Scientist: The target is YafP, a putative N-acetyltransferase from Roseovarius, or possibly one domain of it. Its sequence is: MRAKDPTLAPCPPDIRIRPYEPRDTPKVLEVFQTAITQGAARCYDAAQREAWAAGLVEVEAMATRLTGLEVWVAVRAESDQVVGFMTLAPSGHIDFAYVAPTVMGQGVAQALYEVVEPRARAAALARLITEASHLARRFFACRGWQVDRAARVQRAGVTLENFAMSKPLGIKNSAG

The starting minibinder, our first reference, has 63 residues: QTAREAFEEAYYRVMFALQKKYKKLKKEGKDEELLKKYRRLMIFLIRLYFAVNGHFPSGLFIV

This is the structural model for those sequences.
């Protein structure tokens, strides 16, 4: 444990983690959009954020995109307001890990991750994989993920930088 | 460049163009029937991507 890692800050006591429900989709889409357009500004310019966020702008399209994923939401306990979400695909891929700008750096991503990793282990997945932004690279690295490579991806003529990352989940478990 | 890579590039170009038009029409208060047509096209493209590739589109970054 790293006492000075800001990504390990305790989750606010009014936040709880629960499974996603279809009624959450409008708020999940809002978190996705605002985390990118507002929360990623220190690492990505406006054209980059627009190209990234333009991948999903409509509620039913987001619900369609989440089909088949295990989806967890972070909500404010009193209001049920969604402030974060994280997904787990059957392959071990984390397709989405987003936190609203108003709660970034406050342990919400950690609380979501503390649900997702045990779910992956219970499913006997050999590893977790993702493509992390500049903002998320340290979060995953501090939790035992390794950077497999830095990448440049093209979206609508705009170049975006990300990091392919993975975490082995104890392959020797299949022997024991 | 492979056929799968070419499909991927075309998918994102078309999807981004549709989403830009959708957002402009929504901001201008345009006809709900036109917005529904754009929504259906975007969902169709997501499902087409799945039908072609066996998985949904990736290309989202983790924040």
């Amino acid at each position: 444990m790293r006492a000075k890692d800001p990504t390990l800050a305790p989750c606010p006591p009014d936040i709880r983690i629960r499974p996603y429900e279809p009624r959450d989709t409008p708020k999940v889409l809002e978190v996705f959009q605002t985390a990118i357009t507002q929360g990623a500004a220190r690492c990505y310019d406006a054209a980059q954020r627009e190209a990234w966020a333009a991948g999903l702008v409509e509620v039913e399209a987001m619900a369609t995109r989440l089909t088949g994923l295990e989806v967890w939401v972070a909500v404010r306990a009193e209001s049920d307001q969604v402030v974060g979400f994280m997904t787990l695909a059957p392959s071990g891929h984390i397709d989405f890990a987003y936190v609203a700008p108003t709660v970034m750096g406050q342990g919400v991503a950690q609380a979501l991750y503390e649900v997702v990793e045990p779910r992956a282990r219970a499913a006997a997945l050999a590893r977790l994989i993702t493509e992390a932004s500049h903002l998320a690279r340290r979060f995953f690295a501090c939790r035992g993920w390794q950077v497999d490579r830095a990448a440049r991806v093209q979206r609508a003529g705009v170049t975006l930088e990300n990091f392919a990352m993975s975490k082995p989940l104890g392959i020797k478990n299949s022997a024991g | 460049q492979t056929a799968r890579e070419a499909f991927e590039e075309a998918y994102y170009r078309v999807m981004f163009a549709l989403q830009k038009k959708y957002k402009k029409l929504k901001k201008e208060g345009k006809d709900e029937e036109l917005l529904k047509k754009y929504r259906r096209l975007m969902i169709f493209l997501i499902r087409l991507y799945f039908a072609v590739n066996g998985h949904f589109p990736s290309g989202l970054f983790i924040v």

Where does it sit?

Colleague: Its two helices lie against the target's stretch from A54 to R65, and its C-terminal loop reaches target W52, F96 and Y98. All structures and effects of mutations here are inferred from prediction, not measured.

Scientist: The first round, in the binder's second helix, is R to Y at position 39 and M to W at 42. Both old residues touch target E58, R39 through a salt bridge. Is this predicted to strengthen or weaken binding?

Colleague: To weaken it greatly, leaving no reliable pose. Losing a positive charge beside target E58 and E60 may be responsible, as may the added bulk.

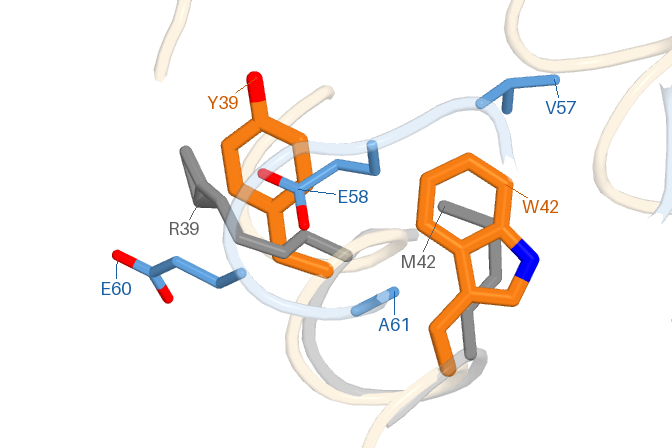
R to Y at 39 and M to W at 42, overlaid on the earlier pose near target E58 and E60, with old side chains gray, new ones orange and target residues blue. In every panel, a dashed line is a polar contact in that particular model; only those that persist from model to model count as bonds in the text.

Scientist: Were the binder to carry only R to F at position 39, beside those glutamates, how would it fare?

Colleague: Likely far worse than the reference, with no dependable placement. This mutation suffices alone, presumably because a neutral ring cannot replace the salt bridge.

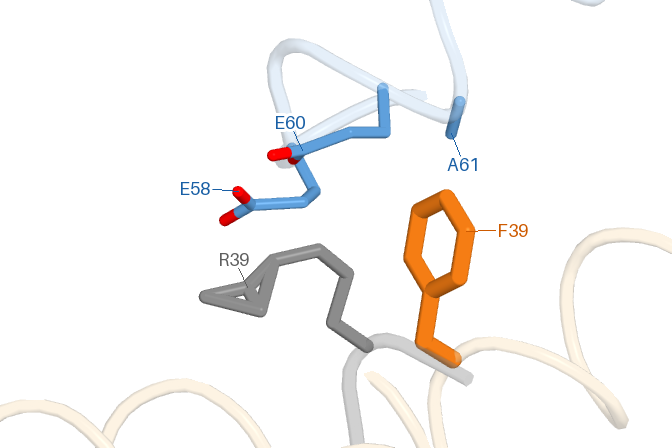
R to F at 39, near target E58, E60 and A61.

Scientist: Take R to H at position 39, F to L at 56, S to G at 58 and I to Y at 62. Binder F56 rests on target R65 and T67, while S58 and I62 make only glancing contact. Does this reduce predicted affinity?

Colleague: Yes, sharply, and the pose becomes uncertain. Histidine is mostly uncharged, which fits the previous result, but any of these mutations could contribute.

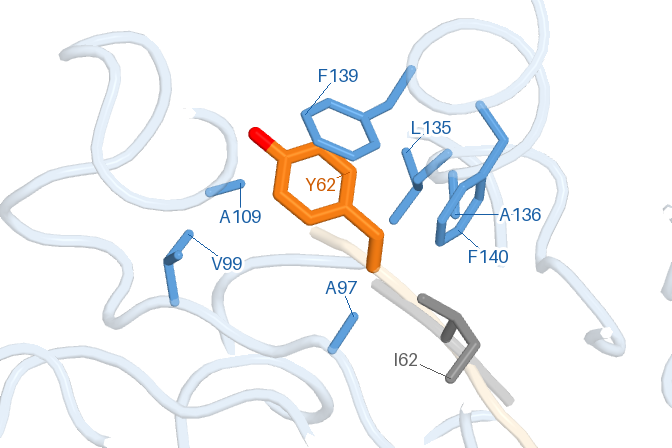
I to Y at 62, near target A97, L135 and F140.

Scientist: Next are Y to Q at position 12, in the first helix, and I to N at 62, in the loop. Y12 leans on target R155, and I62 grazes target Y98. Can this variant out-bind the reference?

Colleague: No, it is predicted to fall short, without a trustworthy pose. Losing the ring against the target's arginine might matter, but the effects can't be separated.

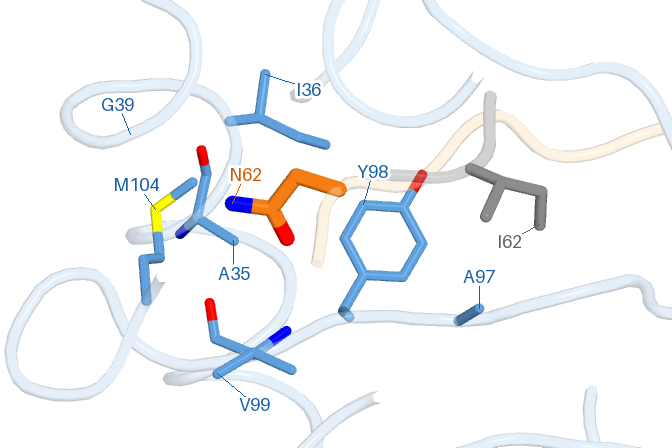
I to N at 62, overlaid on the earlier pose near target A97, Y98 and V99.

Scientist: What about Q to D at position 19 with I to W at the lightly engaged 62? Q19 hydrogen-bonds to the target backbone from A54 to L56. Is predicted binding stronger or weaker?

Colleague: Much weaker, and no convincing complex emerges. Aspartate is shorter and cannot donate hydrogen bonds to backbone carbonyls, which may explain it, though tryptophan could also crowd the loop.

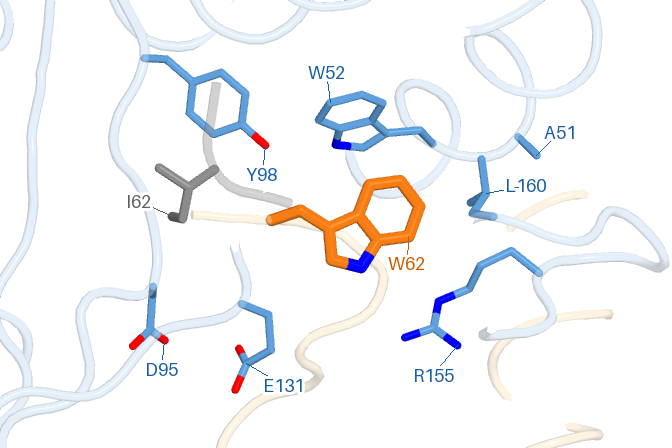
I to W at 62, overlaid on the earlier pose near target W52, Y98 and E131.

Scientist: Suppose we have I to P at position 46, which touches target A61, and L to F at 60, which touches target F96. How would that fare?

Colleague: Likely on par with the reference, which stays. Binder P46 hardly reaches target A61, while F60 keeps target F96 and adds E131. Proline usually strains a helix, so a gain and a loss may be cancelling.

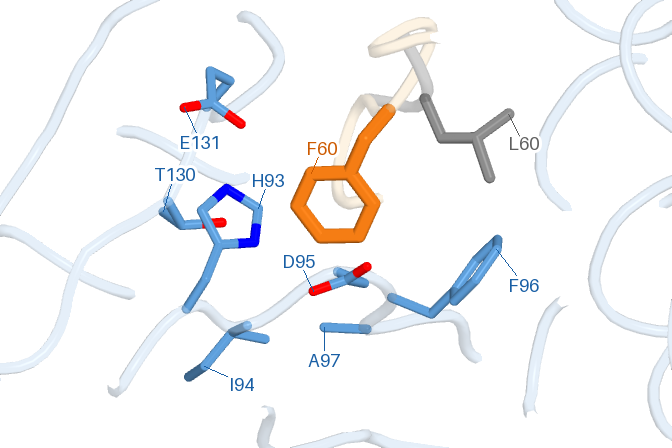
L to F at 60, near target F96 and E131.

Scientist: Consider S to K at position 58, where the loop's serine brushes target R65, E131 and R155. Does it reduce affinity?

Colleague: No, it is predicted to raise it, and this becomes the reference. K58 hydrogen-bonds to target R155 through its own backbone, so the benefit may come from how the loop settles rather than from charge.

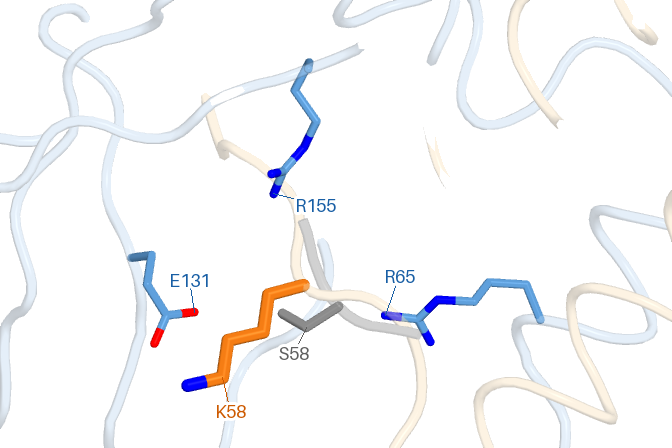
S to K at 58, near target R65, E131 and R155.

Scientist: Now V to R at position 63, the binder's terminal residue, which lies against target A109 and F139. Can it out-bind the new reference?

Colleague: No, the prediction falls far short and offers no firm pose. A long, charged side chain probably suits those nonpolar surroundings poorly.

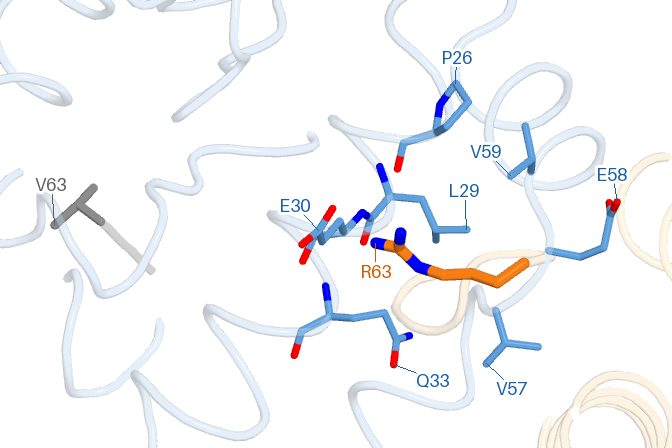
V to R at 63, overlaid on the earlier pose near target Q33, V57 and E58.

Scientist: This round combines Y to F at position 12, F to I at 16, L to P at 60 and I to Q at 62. On the target, Y12 touches R155, F16 touches E50, A51, A54 and A156, and L60 and I62 both engage W52 and Y98. Stronger or weaker?

Colleague: Predicted stronger, and all four carry forward. F12 adds target A54, I16 keeps target E50 and A51, and P60 meets target F32, W52 and F96. Q62 hydrogen-bonds to target T130 and the backbone of I94 and D95. Its amide may anchor a loop stiffened by proline, but no mutation earns the credit alone.

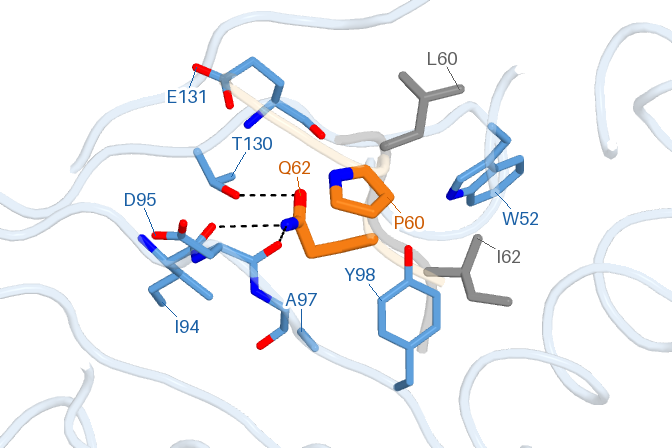
I to Q at 62 and L to P at 60, near target W52, I94, D95 and T130.

Scientist: How would Q to V at position 19 with G to W at 59 fare? Q19 now hydrogen-bonds to the backbone of target E50 and G55, and G59's backbone to target E131.

Colleague: Likely far worse. V19 touches target A54 and V57, and W59 lies on target W52 and G55. Neither keeps its hydrogen bonds, and nonpolar contact apparently doesn't compensate.

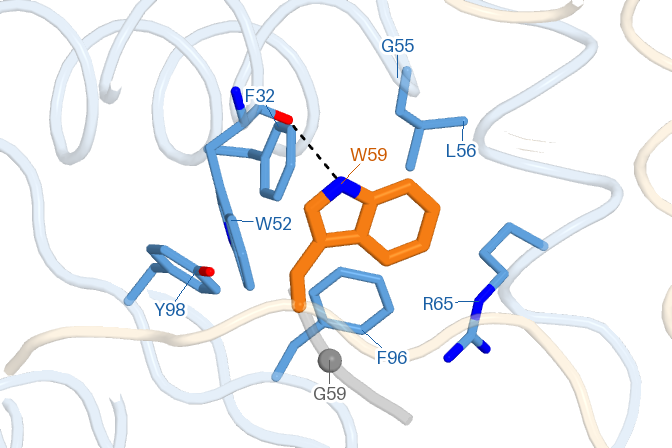
G to W at 59, near target W52, G55 and F96.

Scientist: Try M to L at position 15, R to K at 47, G to I at 59 and F to L at 61. On the target, M15 touches G55, R47 touches T64, G59 bonds to E131, and F61 sits among W52, L160 and N162. Does predicted affinity drop?

Colleague: No, it stays about level, and the reference stands. L15 and K47 keep their partners. I59 finds target F32 and F96, while L61 moves to target F96 and F140, making backbone bonds with E131 and S133. The loop seems able to repack, so glycine isn't essential at 59.

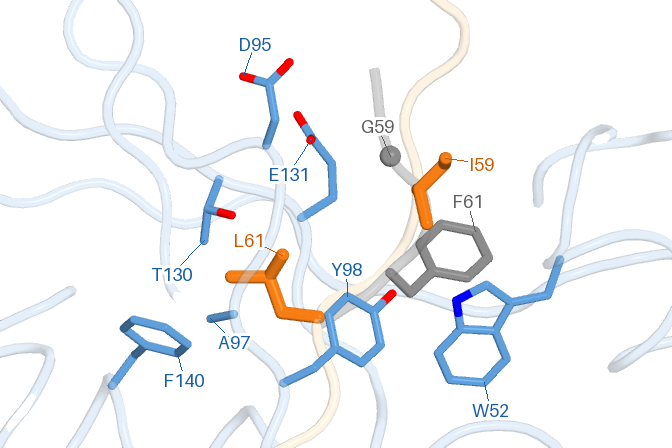
F to L at 61 and G to I at 59, near target W52, E131 and F140.

Scientist: Then R to A at position 39, P to V at 57, F to S at 61 and V to N at 63. R39 pairs with target E58, P57's backbone bonds to target R65, and F61 and V63 both touch target W52. Can this out-bind the reference?

Colleague: No, it is predicted to fall well short. The binder shifts, A39, V57 and S61 scarcely reach the target, and N63 has no lasting contact. Shedding both the charge and the hydrophobic anchors probably costs too much.

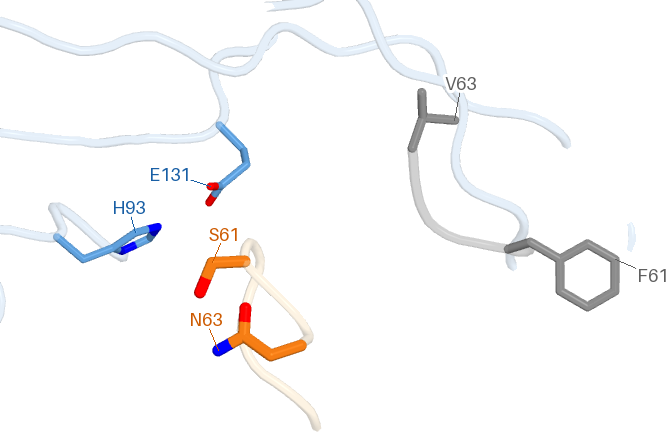
V to N at 63 and F to S at 61, near target H93 and E131, with the old binder overlaid on the new pose.

Scientist: What is predicted for Q to M at position 19, which bonds to the target backbone, with I to M at 43, which rests on target E60, A61 and T64?

Colleague: Much weaker binding, in a shifted pose. M19 touches target A53, A54 and V57, and M43 moves to target E58. Methionine has glutamine's reach but lacks its amide, suggesting the hydrogen bonds matter, although position 43 may share the blame.

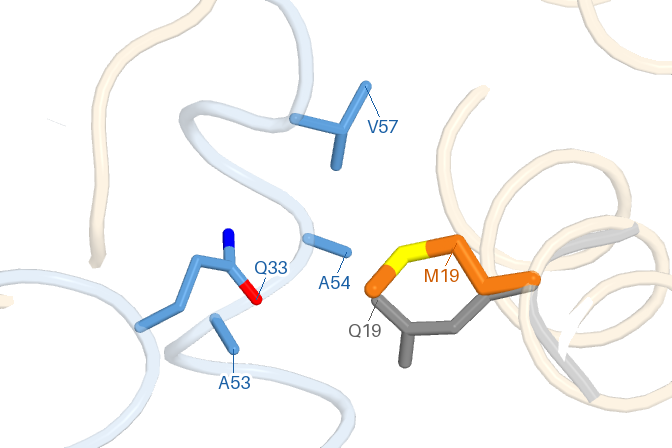
Q to M at 19, near target A53, A54 and V57, with the old binder overlaid on the new pose.

Scientist: Were the binder to carry R to K at position 47, by target T64, and Q to R at 62, which bonds to target I94, D95 and T130, how would it do?

Colleague: Likely far worse. K47 loses steady contact. R62 gains a salt bridge to target E131, but gives up glutamine's side-chain bonds and approaches the like-charged target R65. Since K47 appeared in a tie earlier, R62 is the likelier cause.

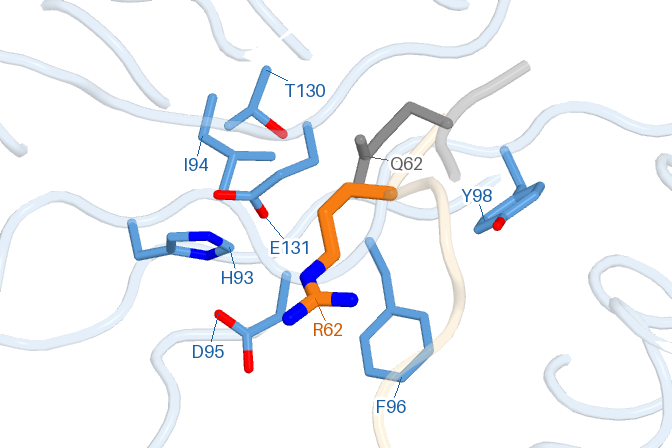
Q to R at 62, near target D95, T130 and E131.

Scientist: Do K to N at position 20 and M to I at 42 reduce affinity? K20 forms a salt bridge with target E50, and M42 touches target G55.

Colleague: Yes, the prediction is lower. N20 only skims target A54, and I42 target A61. Both shorter side chains seem to lose their reach, and the salt bridge goes.

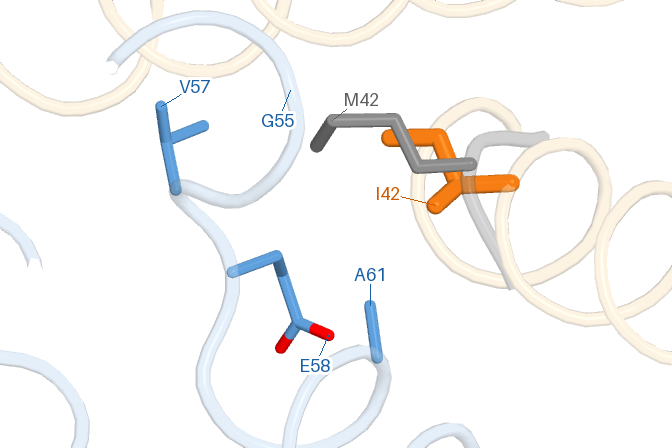
M to I at 42, near target G55, V57 and A61.

Scientist: Can F to Y at position 12 with P to F at 60 out-bind the reference? F12 touches target A54 and R155, and P60 target F32, W52 and F96.

Colleague: No, it is expected to fall far short, with no credible pose. Earlier designs tolerated both residues, so context presumably matters. Perhaps the loop needs proline once Q62 is present.

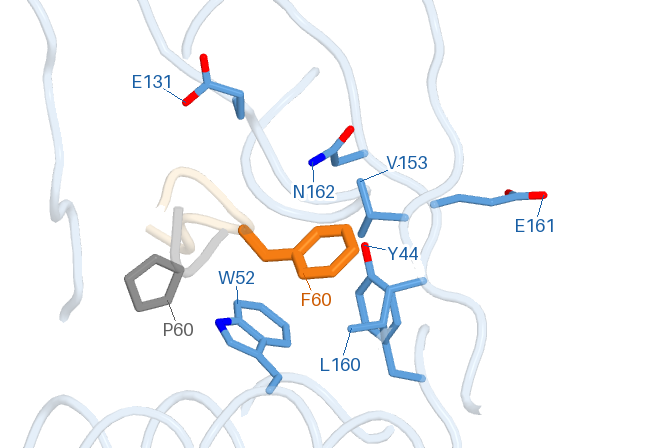
P to F at 60, near target W52, L160 and N162.

Scientist: Next come R to K at position 39, salt-bridged to target E58, and K to R at 58, whose backbone bonds to target R155. Does predicted binding strengthen or weaken?

Colleague: It strengthens, making this the reference. K39 still touches target E58 but forms its salt bridge with E60, and R58 lies against target H93. Position 39 apparently needs positive charge more than arginine itself, though either mutation could supply the gain.

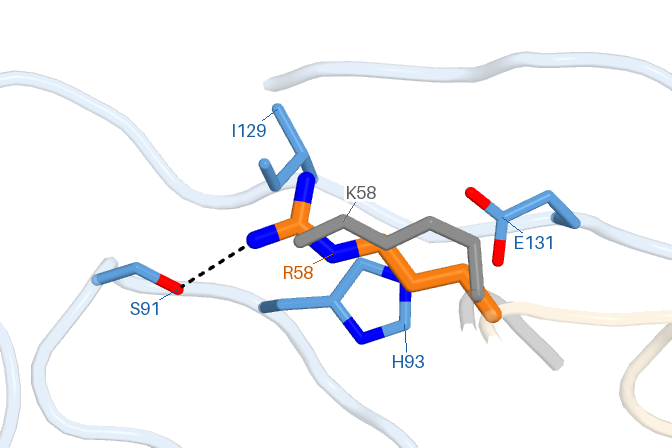
K to R at 58, near target H93 and E131.

Scientist: How would I to T at position 46 with Q to I at 62 fare? I46 rests on target A61 and T64, and Q62 hydrogen-bonds to target I94, D95, A97 and T130.

Colleague: Likely far worse. T46 barely reaches target T64, and I62 relocates to target I36, A40, W52 and Y98 without those bonds. Their loss is the probable cause, although the threonine may contribute.

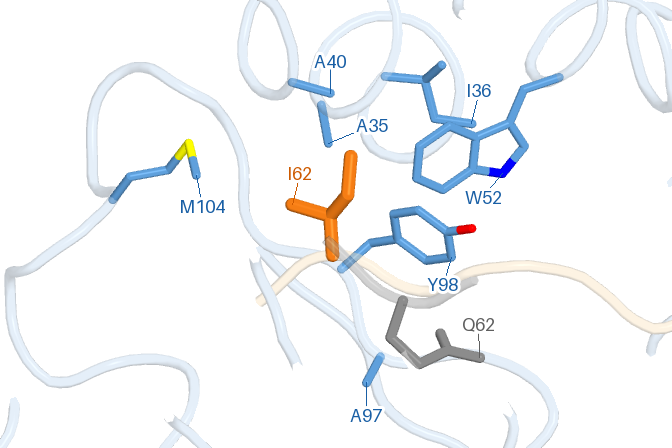
Q to I at 62, near target I36, W52 and Y98.

Scientist: Take R to L at position 13, K to L at 23, K to F at 39 and P to I at 57. Their target partners are A156, V57, the E58 and E60 pair, and R65, respectively. Does this reduce predicted affinity?

Colleague: Yes, severely, and the pose is unresolved. Phenylalanine at 39 was enough to do that earlier, so we learn little about the others.

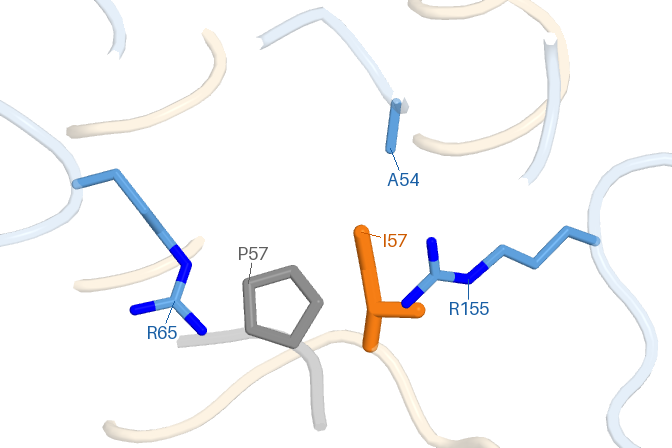
P to I at 57, overlaid on the earlier pose near target A54, R65 and R155.

Scientist: Which design is best overall?

Colleague: The one carrying F12, I16, K39, R58, P60 and Q62. It has a confidently modelled interface and is predicted to bind far better than the start. Its sequence is: QTAREAFEEAYFRVMIALQKKYKKLKKEGKDEELLKKYKRLMIFLIRLYFAVNGHFPRGPFQV

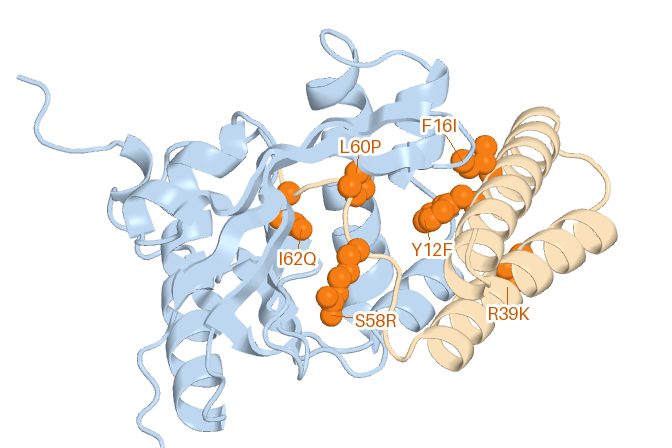
The final complex, with the target pale blue, the binder pale orange and side chains that differ from the start as orange spheres.

Scientist: So what does this target want from a binder?

Colleague: On the helices, the predictions favor a positive residue at binder position 39, facing target E58 and E60, and glutamine at 19 to hydrogen-bond with the target backbone. Nonpolar side chains at 12, 16, 43 and 46 supply the surrounding packing.

In the loop, they favor lysine or arginine at 58, proline at 60 together with glutamine at 62 bonding around target I94, D95 and T130, and hydrophobic residues at 61 and 63 near target W52 and Y98.

The clearest things to avoid are phenylalanine at 39 and arginine at 63, each tested alone. Combined mutations also argue, less firmly, against other neutral residues at 39, shortening both 20 and 42, and giving up either glutamine, even for new packing or a salt bridge.